Lessons from a nanobody designed against a PadR regulator

The starting design is a nanobody of 114 residues that sits across two helices and an adjoining loop of its target, a bacterial PadR family transcriptional regulator. All structures and outcomes here are computed predictions, with no measured affinity behind them.

Target: MKGTNLGEFEEIALLTILVLKDDAYGVSIKREINEQGKRNISRGALHTALSRLEEKGLLTSKQGQGNEDRGGRPKRYYEVSNKGLAALQEAKEVRDQLWSQVPAFRLQ

Starting nanobody: QVQLVESGGGLVQAEGSLRLSCLVSGDVKRFDIMGWYRQAPGKQREFVARISDTGRIYYADSVRGRFTISKDNSKKTLYLQMGSLQPEDTAVYYCRLMSDGVYWGQGTQVTVSS

This is the structural model for those sequences.
Amino acid sequence: MKGTNLGEFEEIALLTILVLKDDAYGVSIKREINEQGKRNISRGALHTALSRLEEKGLLTSKQGQGNEDRGGRPKRYYEVSNKGLAALQEAKEVRDQLWSQVPAFRLQ
Amino acid sequence: QVQLVESGGGLVQAEGSLRLSCLVSGDVKRFDIMGWYRQAPGKQREFVARISDTGRIYYADSVRGRFTISKDNSKKTLYLQMGSLQPEDTAVYYCRLMSDGVYWGQGTQVTVSS
Repeated sequence: MKGTNLGEFEEIALLTILVLKDDAYGVSIKREINEQGKRNISRGALHTALSRLEEKGLLTSKQGQGNEDRGGRPKRYYEVSNKGLAALQEAKEVRDQLWSQVPAFRLQ
Repeated sequence: QVQLVESGGGLVQAEGSLRLSCLVSGDVKRFDIMGWYRQAPGKQREFVARISDTGRIYYADSVRGRFTISKDNSKKTLYLQMGSLQPEDTAVYYCRLMSDGVYWGQGTQVTVSS
């Protein structure tokens, strides 16, 4: 029936924010996506994606204070909303269901 | 430049303890996000423990209650105290720092014999 229609990158971005928890700000998200997600996303492309996700209500953001050891520059922190979590869970369930039906094979 | 060097690994009996250290050297401005990962033969590298930018500590469920992460910024060192070790904890343990980039150590082998 209805789905959240997450794109592959949108799913990766939301998952990365969940992994980072309270460390999820633009630079850390970009670095984590590129390192663990095996991508090469630009800062601008990430910013566009995060803005679209926030417009869809899948994540929220707020201005933070920066590093506690010093009055560093403020960072914008991101959190996955309840709607975003539901979207991720639905996407995972669909993939898990389909994968369970895939006959055994080896990748070459 | 920036280097992370793990030490403290070795062979230990099940239920034993080890303390890993990770010394950060080089010109690093921030020690904001530091953590430990591990990789057993034939498996993907997995998360073990992390100290967040704000000082919060996170553990993988498999090590919660047995491992303790800590750091000493003055000594540029991250620690992992590992207790109640089991054969499943056998892996190469890696230190990771996210600062102005992402840096990994070379790893230290931990082997837990039954």

Residues are numbered sequentially along each chain, without an antibody scheme. The binder's CDR2 faces the target's loop, where R50 forms a salt bridge with target D23, and T54, R56 and Y58 engage target D22. CDR3 lies along a helix, with R96 bridging to target E32 and E35 and M98 resting on target S28, R31 and E32. Each trial mutates the best binder so far, called the working design.

Q: What happens with Y58E in CDR2, plus R96V and G101D in CDR3?

A: The modelled interface deteriorates, and no reliable pose emerges. Y58 had touched target K21 and D22, and R96 supplied two salt bridges. Removing a positive charge and adding two negative ones probably suits this acidic surface poorly.

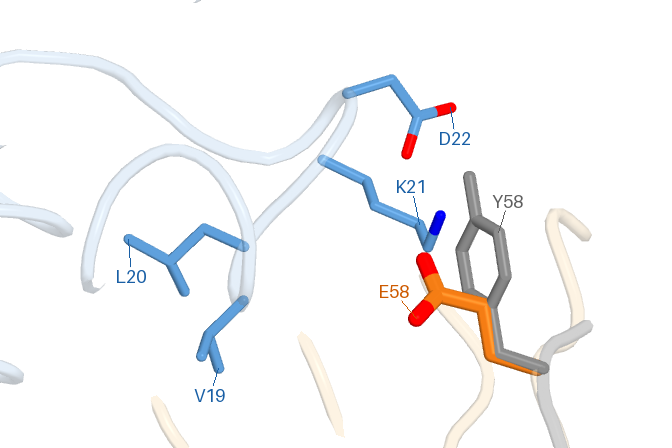
Y58E overlaid on the earlier pose near target K21 and D22, with the old side chain gray, the new orange and target residues blue. Throughout, dashed lines are the polar contacts of just the one model drawn; the text goes by what most predictions agree on, which may be fewer bonds.

Q: What about I33Y in CDR1, R50S in CDR2 and D100E in CDR3?

A: The modelled interface deteriorates sharply, leaving the pose uncertain. Serine is too short and uncharged to copy R50's bonds to the target's V19 and L20 backbone and to D23, but the three mutations cannot be judged separately.

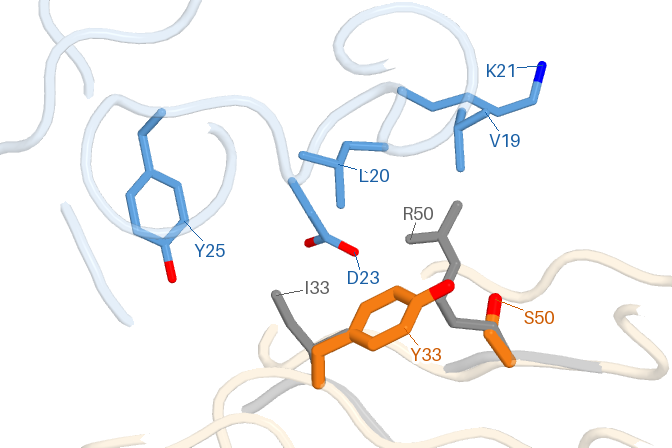
R50S and I33Y overlaid on the earlier pose near target V19, L20 and D23.

Q: How does Y58H fare alone?

A: It improves the modelled interface and enters the working design. The smaller ring still touches target K21 and hydrogen-bonds to D22. Binder I33 and D53 lose contacts with target D23, but R56 gains a salt bridge there and more contact with D22, which may explain the benefit.

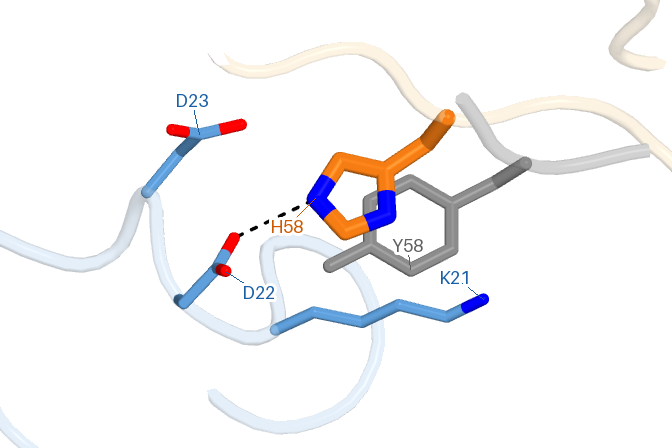
Y58H beside target K21, D22 and D23.

Q: What follows from V28L and F31K in CDR1, with R96S?

A: A steep deterioration of the modelled interface, with no dependable pose. Neither CDR1 residue had a steady target contact, so suspicion falls on losing R96's salt bridges, though the loop's shape could also suffer.

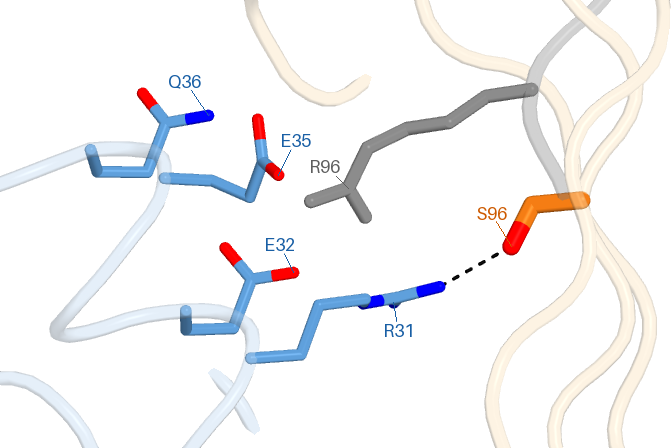
R96S near target E32, E35 and Q36.

Q: What does M98L do by itself?

A: The modelled interface deteriorates. Leucine lies against target S28 and R31 just as methionine does, so the contacts leave this result unexplained.

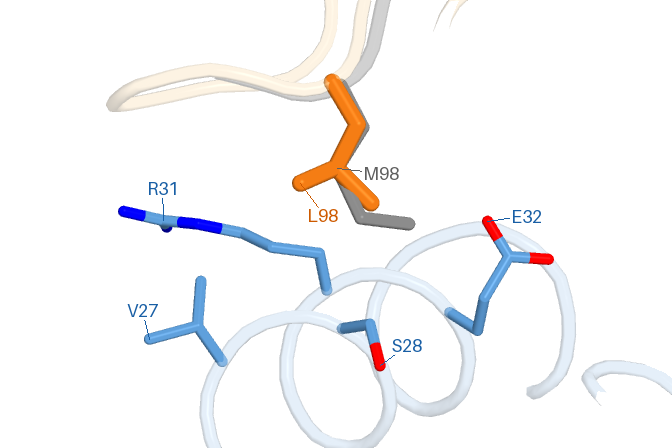
M98L beside target S28, R31 and E32.

Q: And R56G?

A: Here the modelled interface deteriorates. Arginine formed salt bridges with target D22 and D23 and bonded to the D22 backbone, while glycine makes no lasting contact. This position seems to need a side chain that engages the acidic loop.

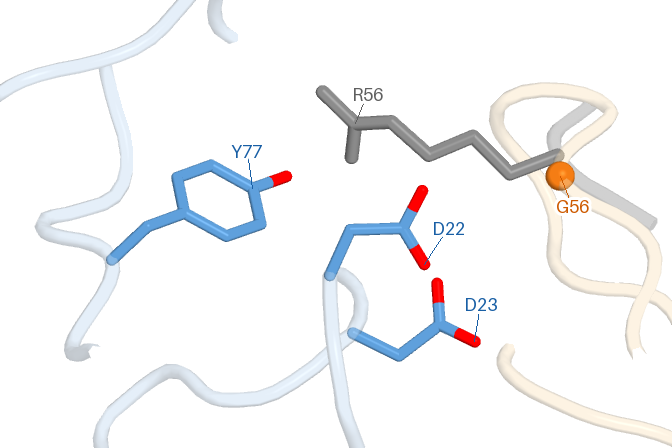
R56G near target D22 and D23.

Q: What if CDR2 takes S52Y, D53S and R56S together?

A: The modelled interface improves, and all three join the working design. The pose shifts. Where S52 bonded to target D23, Y52 lies against L20 and K21 and bonds to the V19 backbone, contacts much like those binder R50 now gives up. S53 replaces a salt bridge to target K75 with hydrogen bonds to D23, and S56 trades its salt bridges for a hydrogen bond to D22. The credit belongs to the group.

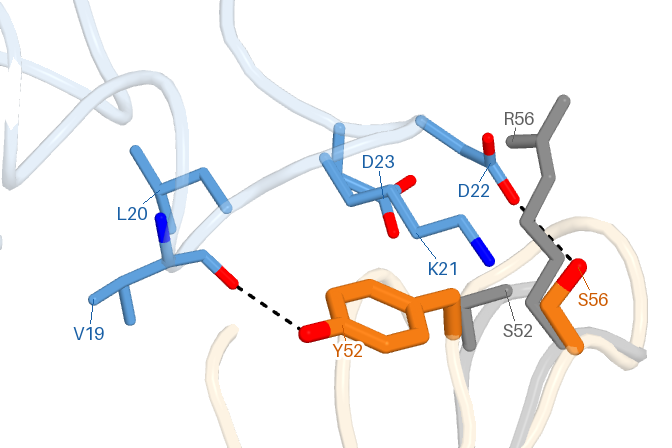
S52Y and R56S near target V19 to D23, with the old binder overlaid on the new pose.

Q: Where do R30L in CDR1, S53G and S56G lead?

A: To a marked deterioration of the modelled interface. L30 ends a close approach of like charges with target K75, but the glycines give up the serines' hydrogen bonds to target D23 and D22. Binder D32 also leaves target Y25. These losses probably outweigh any relief of repulsion.

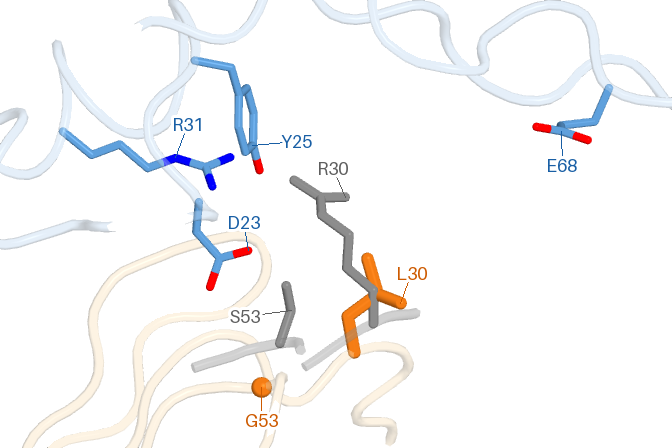
R30L and S53G near target D23, Y25, R31 and E68.

Q: What is the effect of S56Q?

A: The modelled interface deteriorates greatly. The longer glutamine touches and bonds to target K21 instead of D22, and binder D32 no longer rests on target Y25. Being polar is apparently insufficient, and the partner reached seems to matter.

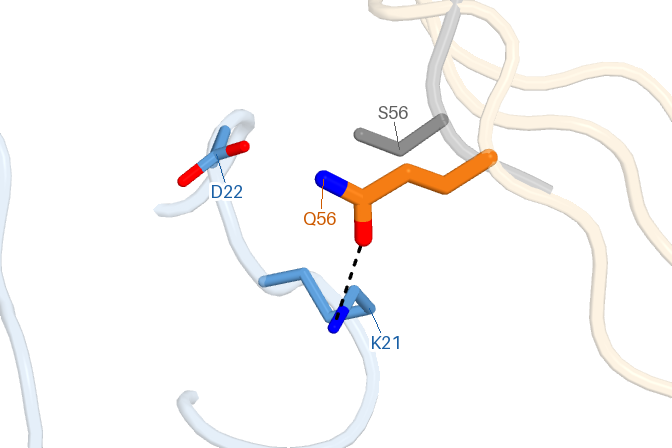
S56Q beside target K21 and D22.

Q: How do D32Y in CDR1, and D100I and G101S in CDR3, turn out?

A: The modelled interface deteriorates severely, with no trustworthy pose. Binder D32 had bonded to target Y25, and D100 had bonded through its backbone to target R31. Added bulk or a less flexible CDR3 could disturb these contacts, but the cause is unresolved.

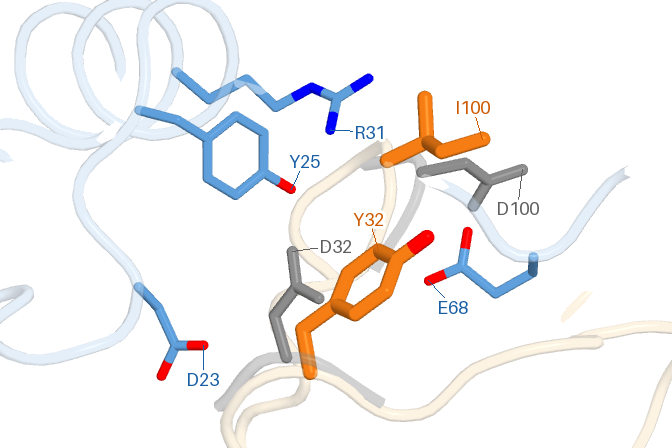
D32Y and D100I overlaid on the earlier pose near target D23, Y25 and R31.

Q: What comes of R30I, Y52W and T54N?

A: A large deterioration of the modelled interface. I30 exchanges its proximity to target K75 for contact with R70. W52 keeps the bond to target V19 but rests on V19 instead of L20. Both N54 and the unchanged S56 lose their hydrogen bonds to target D22, a plausible source of the damage.

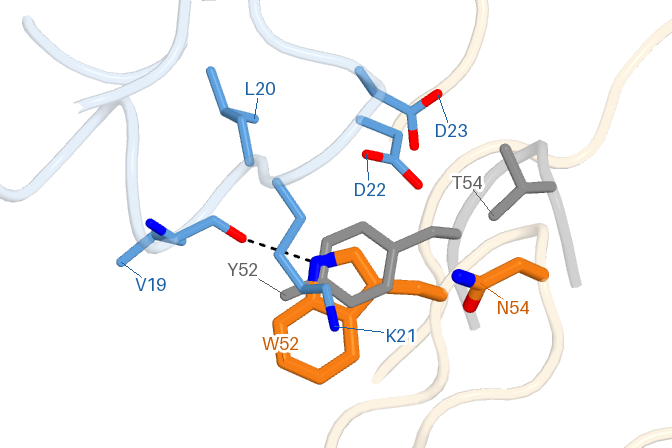
Y52W and T54N beside target V19 to D23.

Q: What about D32F and I33M in CDR1, with R96T?

A: The modelled interface deteriorates heavily, and the binder cannot be placed reliably. Phenylalanine cannot make binder D32's hydrogen bond to target Y25, methionine alters the side chain facing L20 and D23, and threonine cannot form R96's salt bridges. Any of these may contribute.

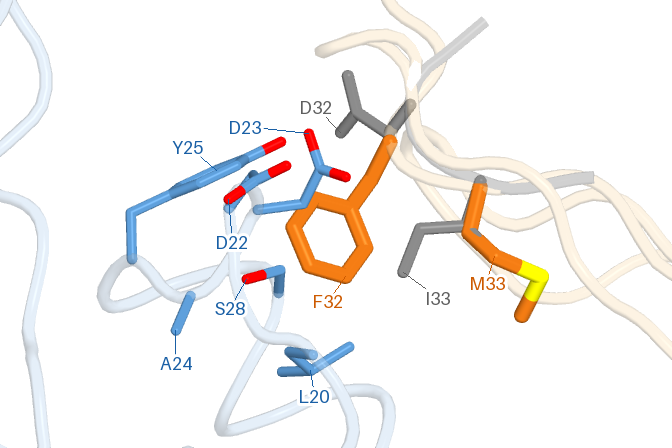
D32F and I33M overlaid on the earlier pose near target L20, D23 and Y25.

Q: How do F31L, I33Y and M98L work in combination?

A: They improve the modelled interface and pass into the working design. Y33 keeps isoleucine's contacts with target L20 and D23 and adds a hydrogen bond to E32. L98 touches target S28, R31 and E32, leaving L20, while position 31 of the binder still has no steady contact. Two like-charge approaches disappear, as does the bond to target Y25. I33Y and M98L both appeared in losing trials, so context seems important, and no single mutation can claim the gain.

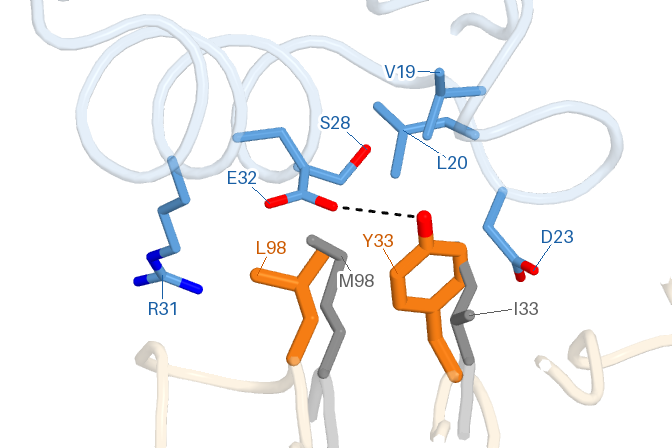
M98L and I33Y near target L20, D23, S28, R31 and E32.

Q: What does R96L do alone?

A: The modelled interface deteriorates drastically, and no convincing pose remains. Leucine cannot pair with target E32 and E35. Valine, serine and threonine here also accompanied losses, and this isolated mutation supports the inference that the long, positive side chain is an anchor.

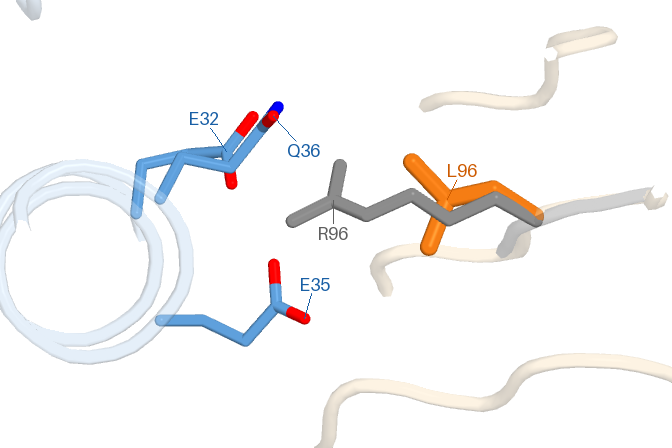
R96L overlaid on the earlier pose near target E32, E35 and Q36.

Q: And Y52G?

A: With it, the modelled interface deteriorates. Glycine only grazes target D23, losing the ring's contacts with L20 and K21. Binder Y33 takes over the bond to target V19 but releases E32, suggesting that both tyrosines are needed to hold both partners.

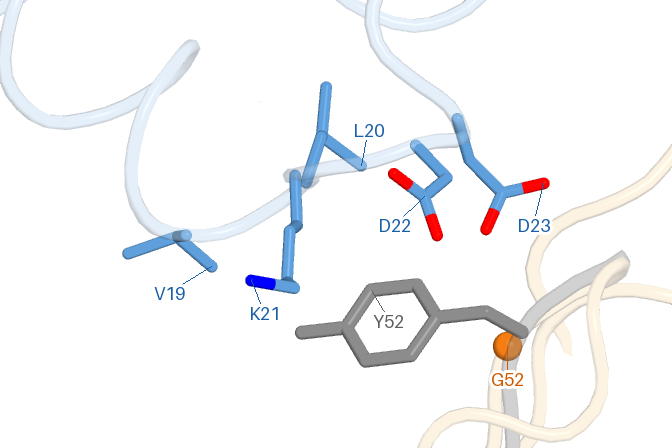
Y52G beside target V19 to D23.

Q: What results from Y52D, S56P and D100Y?

A: The modelled interface deteriorates badly, leaving no credible pose. Aspartate replaces the ring with a negative charge near an acidic loop, proline lacks the hydroxyl that could bond to target D22, and tyrosine adds bulk near target R31. Their separate effects are unknown.

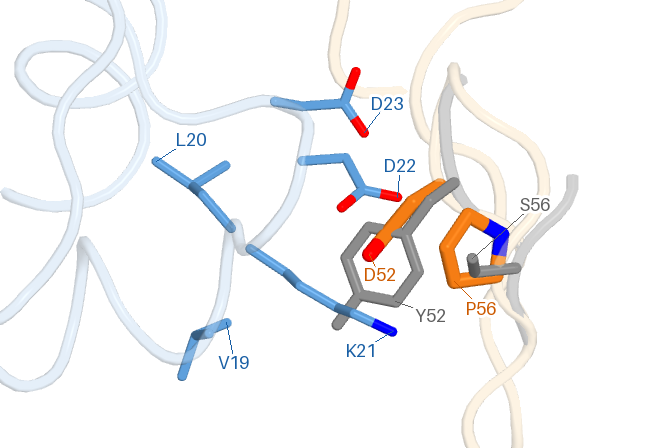
Y52D and S56P overlaid on the earlier pose near target V19 to D23.

Q: How do Y33I, R50S and T54N fare?

A: They cause a major deterioration of the modelled interface, with the pose unresolved. Isoleucine cannot bond to target E32, and T54N earlier coincided with losing a bond to D22. R50 had only brushed target V19 and Q36, though its charge may still matter.

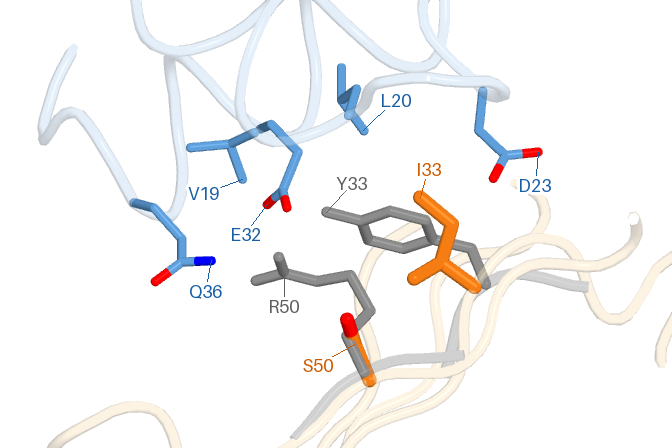
Y33I and R50S overlaid on the earlier pose near target V19, L20, D23, E32 and Q36.

The best design overall carries F31L, I33Y, S52Y, D53S, R56S, Y58H and M98L. Its modelled interface is confidently predicted and greatly improved over the start.

Final nanobody: QVQLVESGGGLVQAEGSLRLSCLVSGDVKRLDYMGWYRQAPGKQREFVARIYSTGSIHYADSVRGRFTISKDNSKKTLYLQMGSLQPEDTAVYYCRLLSDGVYWGQGTQVTVSS

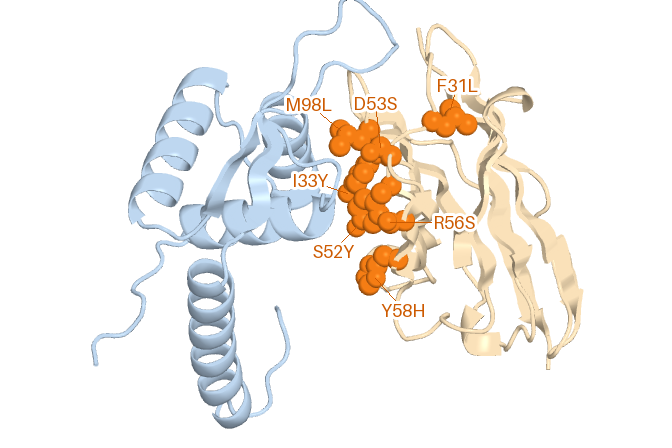
The final complex, with the target pale blue, the binder pale orange and the changed side chains as orange spheres.

So what does this target want? The predictions most clearly favor arginine at binder position 96, paired with target E32 and E35. They also favor tyrosines at 33 and 52, which cover target L20 and bond to E32 and the V19 backbone respectively. Short hydroxyl side chains at 53, 54 and 56 suit target D22 and D23 in the final pose. Along the helix, hydrophobic L98 rests on target S28, R31 and E32, the backbone of S99 and D100 holds target R31, and V102 and framework W104 meet target E35.

The predictions argue against an uncharged residue at 96, glycine at 52 or 56, and glutamine at 56. R50S, T54N and large aromatics at binder position 32 also warrant caution, although they were only tried alongside other mutations.